A binder to this site on an ArsR family transcriptional regulator from Burkholderiales has to reconcile two kinds of chemistry. The mostly helical surface mixes leucines, alanines and a tryptophan with charged side chains, so covering its nonpolar parts also means finding partners, or leaving water, for the charges beside them.

Target sequence: MQSSNLTRALLGTLADAYPCAMNVKALAGEVRCEPEALRKHLWLLHDLGAVCAQAEGGNFESASITDAGLALVRRHGGVAEHRSPRAMPH

The starting design, a helical minibinder of 94 residues: SKIKKMIKKIIKIIIKLRKKLHKHKDIYKEEIKKAKSEEEIEKIEDEYSEDIVDIMEEILDYLEILFSLIDILERRNGGGSGEELIEIVIEKMN

Computed backbone of the complex, before any changes:
């Protein structure tokens, strides 16, 4: 699997789960990635504000997409499968 | 190598964009504190939201390029060396 697609796959997967958080183990299975590599990508996305990642014992164990991250996904061709009426302007 | 030089340049760009993002967050917080009406708050939030998403998009575009270059390095060297550069990005952001 190419690492270049992982960031987009993570954002899309979390957008599909919005507003719920996903466990890192479940997320790693979904994108077919080692959990350690996944945590590095989550750290970057969390620092940018695109995801909200929750840590236990110094490691991220779950994450959810933020409203800003969701807007980013929707801007670039990904339409979340369960679109909120609130996602569209009035 | 040429690829390693490109990776280092992209990491510097991402770090600059991250600093720009944090500056916008600080400006937003100060402007919200000064806002005196719901109309002012909505305007500030709309401008902030658009700016932040623009910067995030740029960072993600560079991250995709960065990880593509790291994949190339891992294939050329038999794996391993590209992971050290990812750690450098995380380290500089801490």
């Amino acid at each position: 699997m190419q690492s270049s697609n992982l960031t987009r796959a993570l954002l899309g997967t979390l957008a599909d789960a919005y507003p719920c958080a996903m466990n890192v183990k479940a997320l790693a299975g979904e994108v077919r990635c080692e959990p350690e590599a996944l945590r590095k990508h989550l750290w970057l996305l969390h620092d940018l504000g695109a995801v909200c990642a929750q840590a236990e014992g110094g490691n991220f164990e779950s994450a959810s997409i933020t409203d800003a991250g969701l807007a980013l996904v929707r801007r670039h061709g990904g339409v979340a499968e369960h679109r909120s009426p609130r996602a569209m302007p009035h | 190598s040429k690829i390693k030089k490109m990776i280092k340049k992209i990491i510097k760009i991402i770090i600059k964009l991250r600093k720009k993002l944090h500056k916008h967050k600080d400006i937003y917080k100060e402007e919200i504190k000064k806002a005196k009406s719901e109309e002012e708050i909505e305007k500030i939030e709309d401008e902030y939201s658009e700016d932040i998403v623009d910067i995030m998009e740029e960072i993600l575009d560079y991250l995709e390029i960065l990880f593509s270059l790291i994949d190339i390095l891992e294939r050329r060297n038999g794996g391993g060396s590209g992971e050290e550069l990812i750690e450098i990005v995380i380290e500089k952001m801490n």

All structures here, and all verdicts on whether a substitution strengthens, weakens or preserves binding, are computed rather than measured. Each mutant is made from the parent sequence, meaning the best binder so far, and compared with it. At the start, binder helix 1 lies by target D47 and L48, helix 2 reaches from target R75 past L72 to R8 and H41, and helix 3 meets target K40, W43 and L44.

In the event of L21F with D71S, affinity for the target is predicted to drop sharply. Binder L21 rests against target L48, while D71 only grazes the target's N-terminus. The mutant has no reliable modelled pose. Phenylalanine may be too bulky here, though the two substitutions cannot be separated.

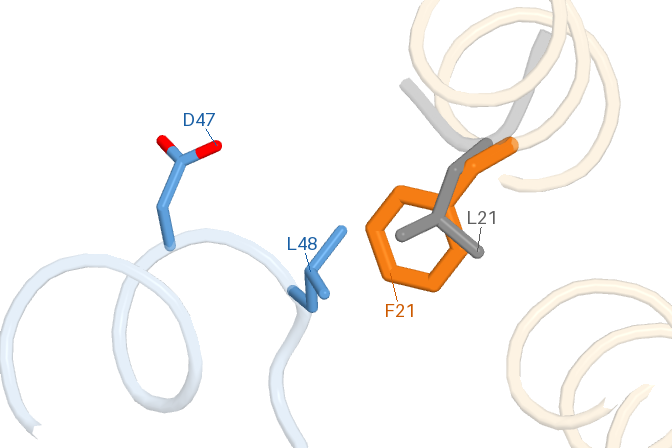
L21F near target D47 and L48, with the old side chain gray, the new one orange and target residues blue. These views use one predicted model apiece and draw its polar contacts as dashes; the text goes by what most predictions agree on, which may be fewer bonds.

Should the binder carry E57Y and F67N, its affinity is expected to fall steeply. Binder E57 touches target L72, forms a salt bridge with R75 and hydrogen-bonds to H76; binder F67 lies against target S3 and H41. No dependable complex emerges, plausibly because tyrosine lacks the charge and asparagine the aromatic surface.

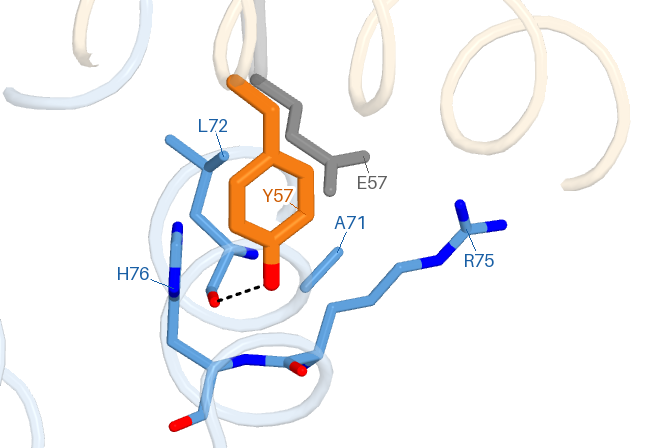
E57Y beside target L72, R75 and H76.

With D54T and L60I in place, the target is predicted to be engaged about as well as by the parent sequence. Threonine trades a salt bridge to target R75 for a hydrogen bond. Isoleucine keeps target L72 and adds T7 and R8, but the pair brings no net gain and is not kept.

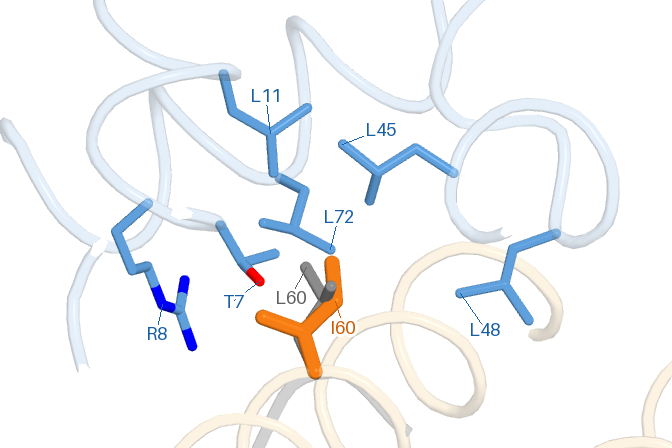
L60I among target T7, R8 and L72.

The mutant L60K, E87Q is computed to bind far more weakly and cannot be placed with confidence. Lysine would bring a charge to a nonpolar contact with target L72, and glutamine would give up the salt bridge to target K40. Either could contribute.

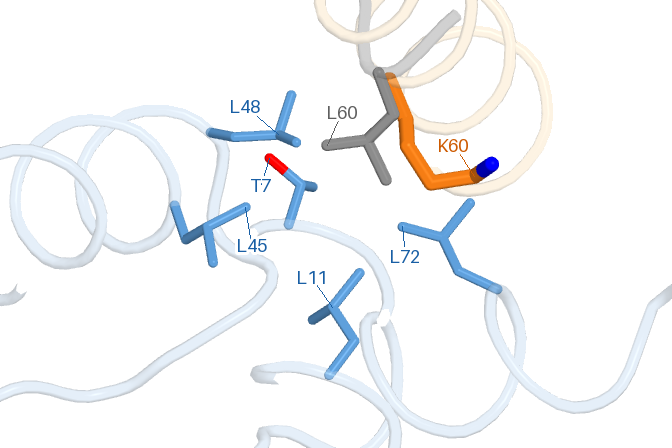
L60K near target L11, L45, L48 and L72.

In the event of R18S, L21H, F67V and E87R together, predicted affinity decreases greatly. The new geometry is uncertain, but serine cannot keep the salt bridge to target D47, and arginine would face a like charge in target K40. The nonpolar contacts of binder L21 and F67 are also at risk.

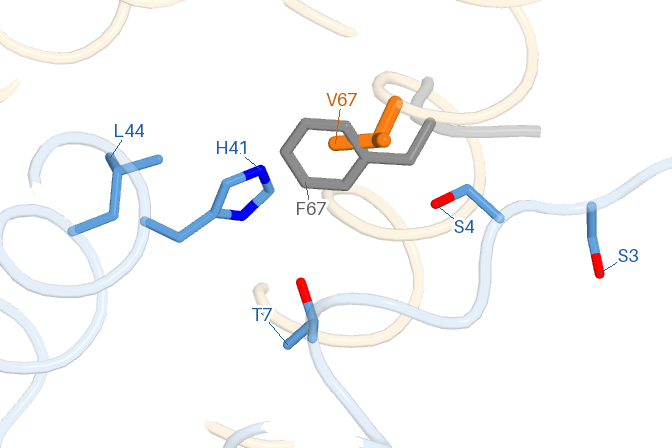
F67V near target S3, S4, H41 and L44.

Should the binder carry L21W, V53Q, F67T and E83K, its modelled affinity falls far, with no trustworthy pose. Binder V53 normally nestles against target A71, L72 and R75, where a polar amide may fit poorly. E83K also reverses a charge paired with target K40, so no single cause can be assigned.

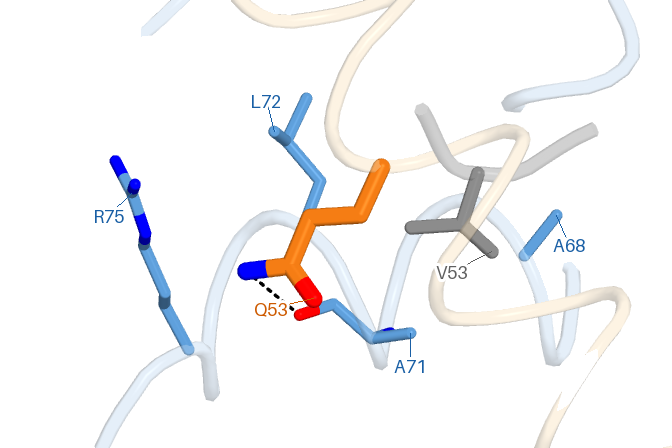
V53Q beside target A68, A71, L72 and R75.

With D71I and I90L in place, the target is predicted to be engaged less well. Binder I90 leans on target K40 and W43, whereas binder D71 is peripheral. Leucine's different branching might matter, but without a reliable structure the contacts do not explain the loss.

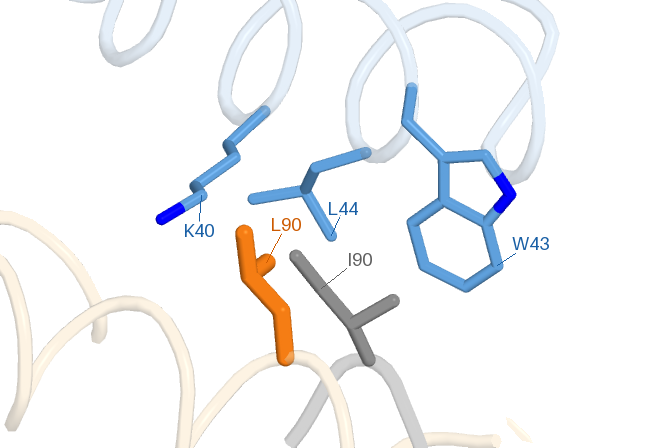
I90L beside target K40, W43 and L44.

The mutant E57R, E87L is computed to bind much more weakly, and its position on the target is unresolved. The original glutamates pair with target R75 and K40, respectively. Removing both acids while setting arginine against arginine probably spoils the charge complementarity.

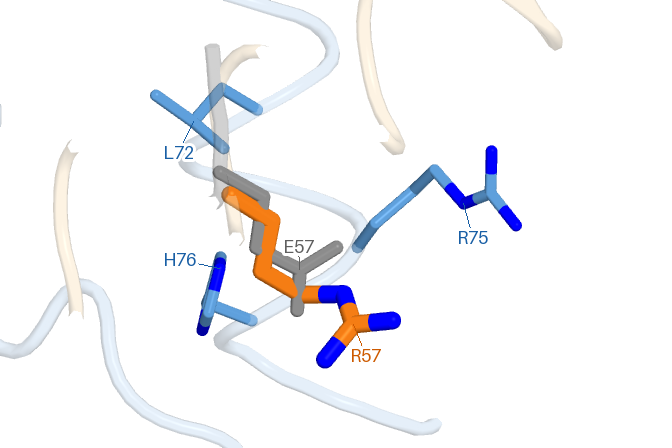
E57R near target L72, R75 and H76.

In the event of E50F with D54N, affinity is expected to stay roughly put. Binder position 50 only brushes target R75, before and after. Asparagine replaces the salt bridge to that arginine with a hydrogen bond, again suggesting that binder position 54 can do without a charge.

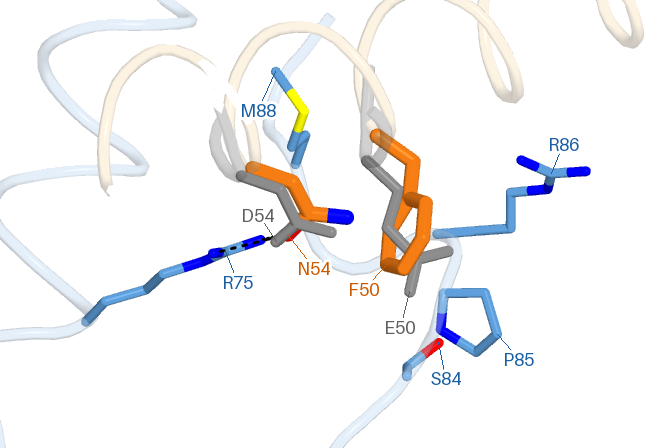
E50F and D54N with target R75, P85 and R86.

Should the binder carry D54N and I86A, its predicted affinity falls. Asparagine again hydrogen-bonds to target R75, but alanine loses isoleucine's light touch on target K40. Binder E83 also loses its salt bridge to that lysine, and binder V53 leaves target L72. Since D54N was just tolerated, suspicion falls on I86A, without proof.

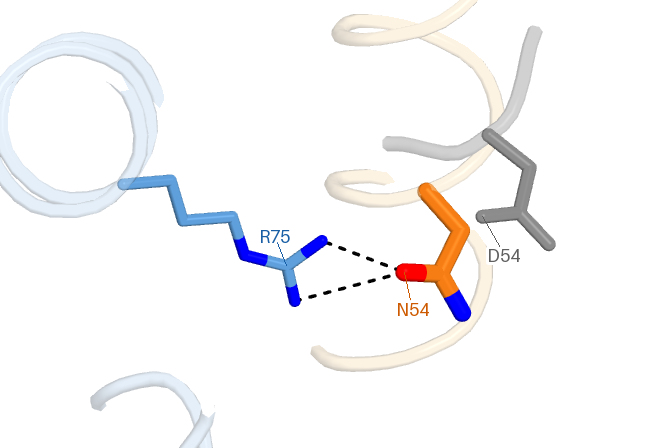
D54N beside target R75.

With L63Q and F67Y in place, modelled binding about matches the parent sequence. Tyrosine keeps the ring against target S3 and H41 and adds S4, while glutamine loses a faint contact with target L44. Binder R18 gains contact with target L44, and binder H22 hydrogen-bonds to target D47, without overall benefit.

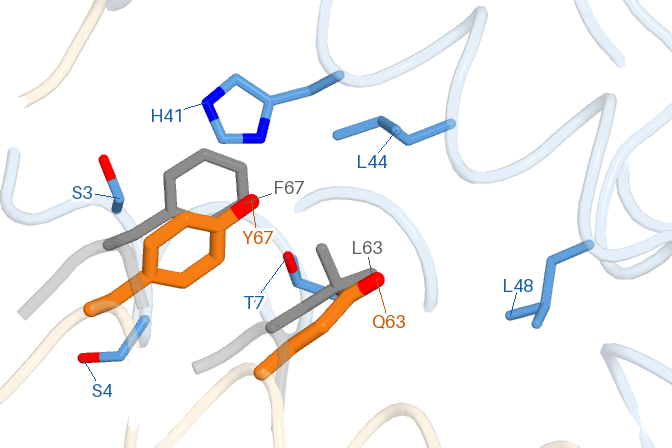
F67Y and L63Q near target S3, S4, H41 and L44.

The mutant L21M, K25V, F67L, I86L is predicted to bind far more weakly, with no credible pose. Binder K25 and I86 make only marginal contacts, so the likelier causes are the altered shape against target L48 or the missing ring against target H41. Hydrophobicity alone seems insufficient.

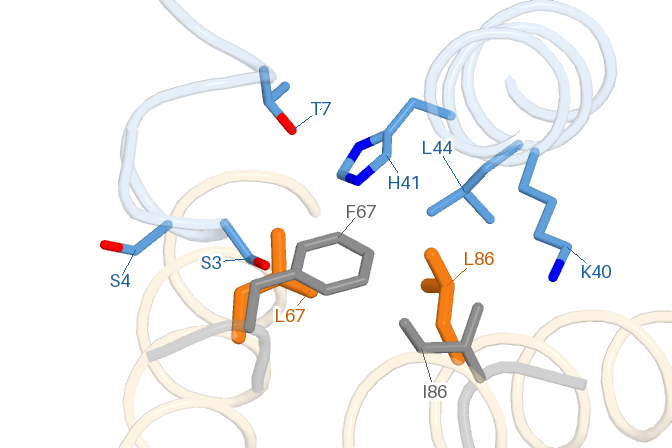
F67L and I86L near target S3, K40, H41 and L44.

In the event of K25E with E64D, computed affinity hardly moves. The shorter aspartate keeps the salt bridge to target R8 and also lies against it. Binder position 25 loses its slight contact with target D47 through G49, and binder E83 its pairing with target K40. The starting design remains the parent sequence.

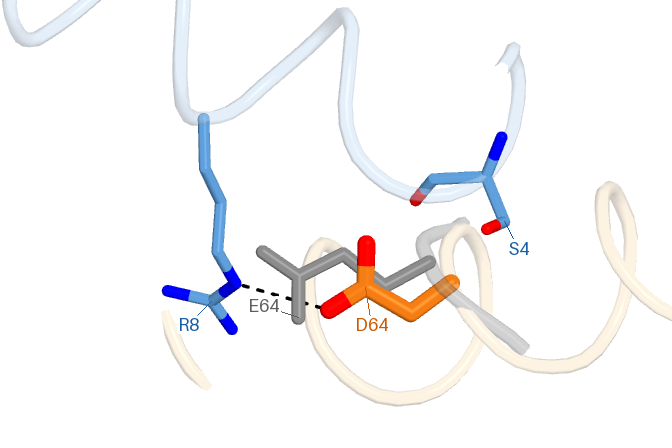
E64D beside target S4 and R8.

Should the binder carry E64P and E87Q, its affinity is expected to fall. Proline touches target S4 instead of pairing with R8, and glutamine lets go of target K40. Proline also lacks the backbone NH that a helix uses, so the cost may include strain in binder helix 2.

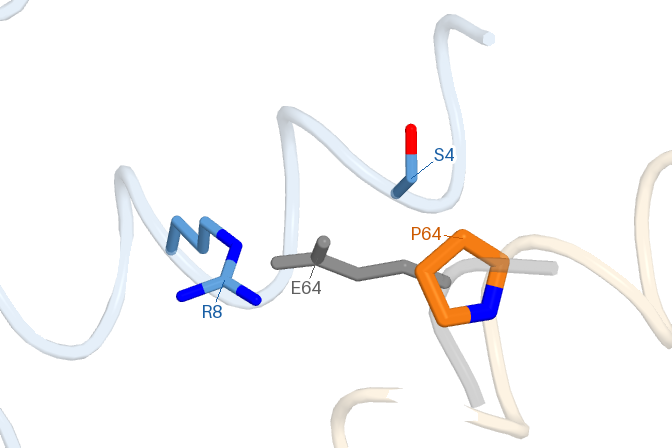
E64P beside target S4 and R8.

With E57D and V89L in place, the target is predicted to be engaged better. Aspartate retains target L72, the R75 salt bridge and the H76 hydrogen bond, while leucine turns a glancing contact with target L44 into real packing. A shorter acid and a longer hydrophobe may together seat the helices more snugly. Both enter the parent sequence.

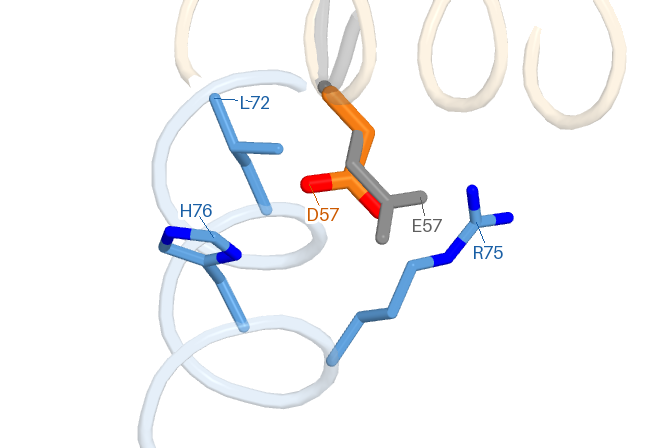
E57D beside target L72, R75 and H76.

The mutant E64K, I86F is computed to bind more strongly than this new parent. Lysine gives up the salt bridge to target R8 and lies along S4 and N5, so that ion pair appears dispensable. Phenylalanine extends the contact with target K40 to H41. Binder M56 and L63 also gain target A50 and L44, respectively, and the broader packing may explain the improvement. Both substitutions are kept.

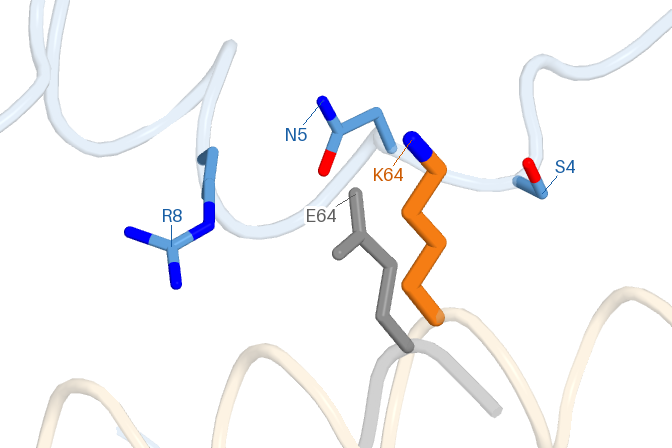
E64K near target S4, N5 and R8.

In the event of R18H, S49L, D54N and E87D, predicted affinity increases. Histidine and asparagine exchange salt bridges for hydrogen bonds to target D47 and R75, while aspartate stays paired with target K40. Leucine reaches target A68, where serine had no stable contact, and binder M56 gains target L48. Added nonpolar burial is a plausible reason, and all four carry forward.

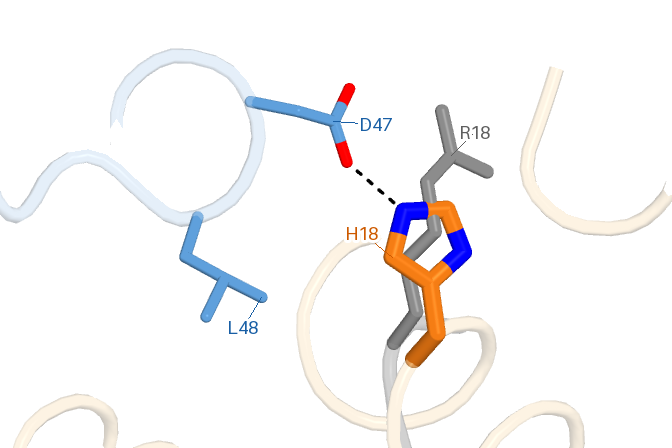
R18H beside target D47 and L48.

Should the binder carry L21K and I90E, its modelled affinity falls sharply. Lysine still touches target L48 and hydrogen-bonds to its backbone, and glutamate still meets target W43, but stripping water from charges at these nonpolar surfaces is probably costly. Despite some new packing elsewhere, binder H18 and K25 lose hydrogen bonds to target D47. The parent sequence stands.

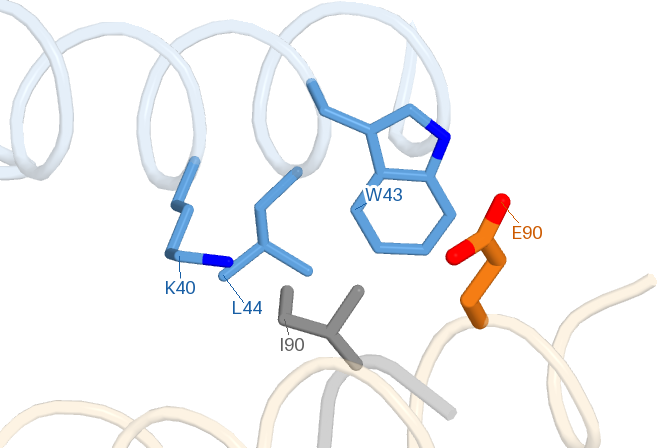
I90E beside target K40, W43 and L44.

With H22K, K25V, M56I and D57E in place, the target is predicted to be engaged far less well, and the binder shifts. Lysine gains a salt bridge to target D47, but valine loses the hydrogen bonds to the target's D47 and L48 backbone. Isoleucine misses target G49, A50 and A68, which methionine covered. In the parent, binder D57 now bridges target R8 and R75; glutamate keeps only the latter bridge. These losses may share the blame, and none of the substitutions is kept.

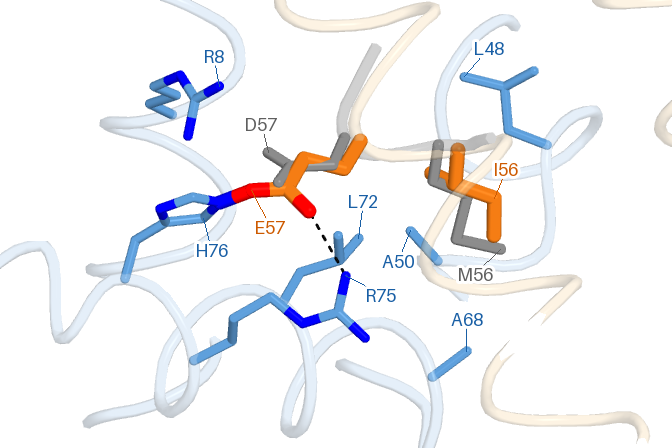
D57E and M56I among target R8, A50, A68, L72 and R75.

The best design therefore carries R18H, S49L, D54N, E57D, E64K, I86F, E87D and V89L. It is predicted to bind far better than the starting design, with a confidently modelled interface.

Final sequence: SKIKKMIKKIIKIIIKLHKKLHKHKDIYKEEIKKAKSEEEIEKIEDEYLEDIVNIMDEILDYLKILFSLIDILERRNGGGSGEELFDILIEKMN

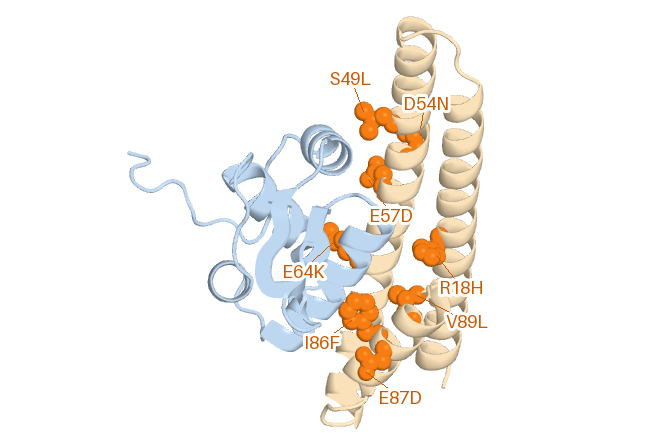
The final complex, with the target pale blue, the binder pale orange and side chains that differ from the start as orange spheres.

What does this target want? Since substitutions always came in groups, the preferences are inferences. The predictions favor a nonpolar centre, with binder L21, L49, V53, M56, I59 and L60 covering the target around L48, A68 and L72. They also favor an aromatic ring at binder position 67 by target H41, and sizeable hydrophobes at binder positions 86, 89, 90 and 93, facing the target helix from K40 to L44.

Around this centre, they favor acids at binder position 57, preferably aspartate, for target R8, R75 and H76, and at binder positions 83 and 87 for target K40. Hydrogen-bonding side chains suffice at binder positions 18, 22 and 25, by target D47, and at binder position 54, by target R75. Binder position 64 accepts either charge. The predictions disfavor binders that put charges at 21, 60 or 90, lose the acid at 57 or 87, drop the ring at 67, or place proline within helix 2.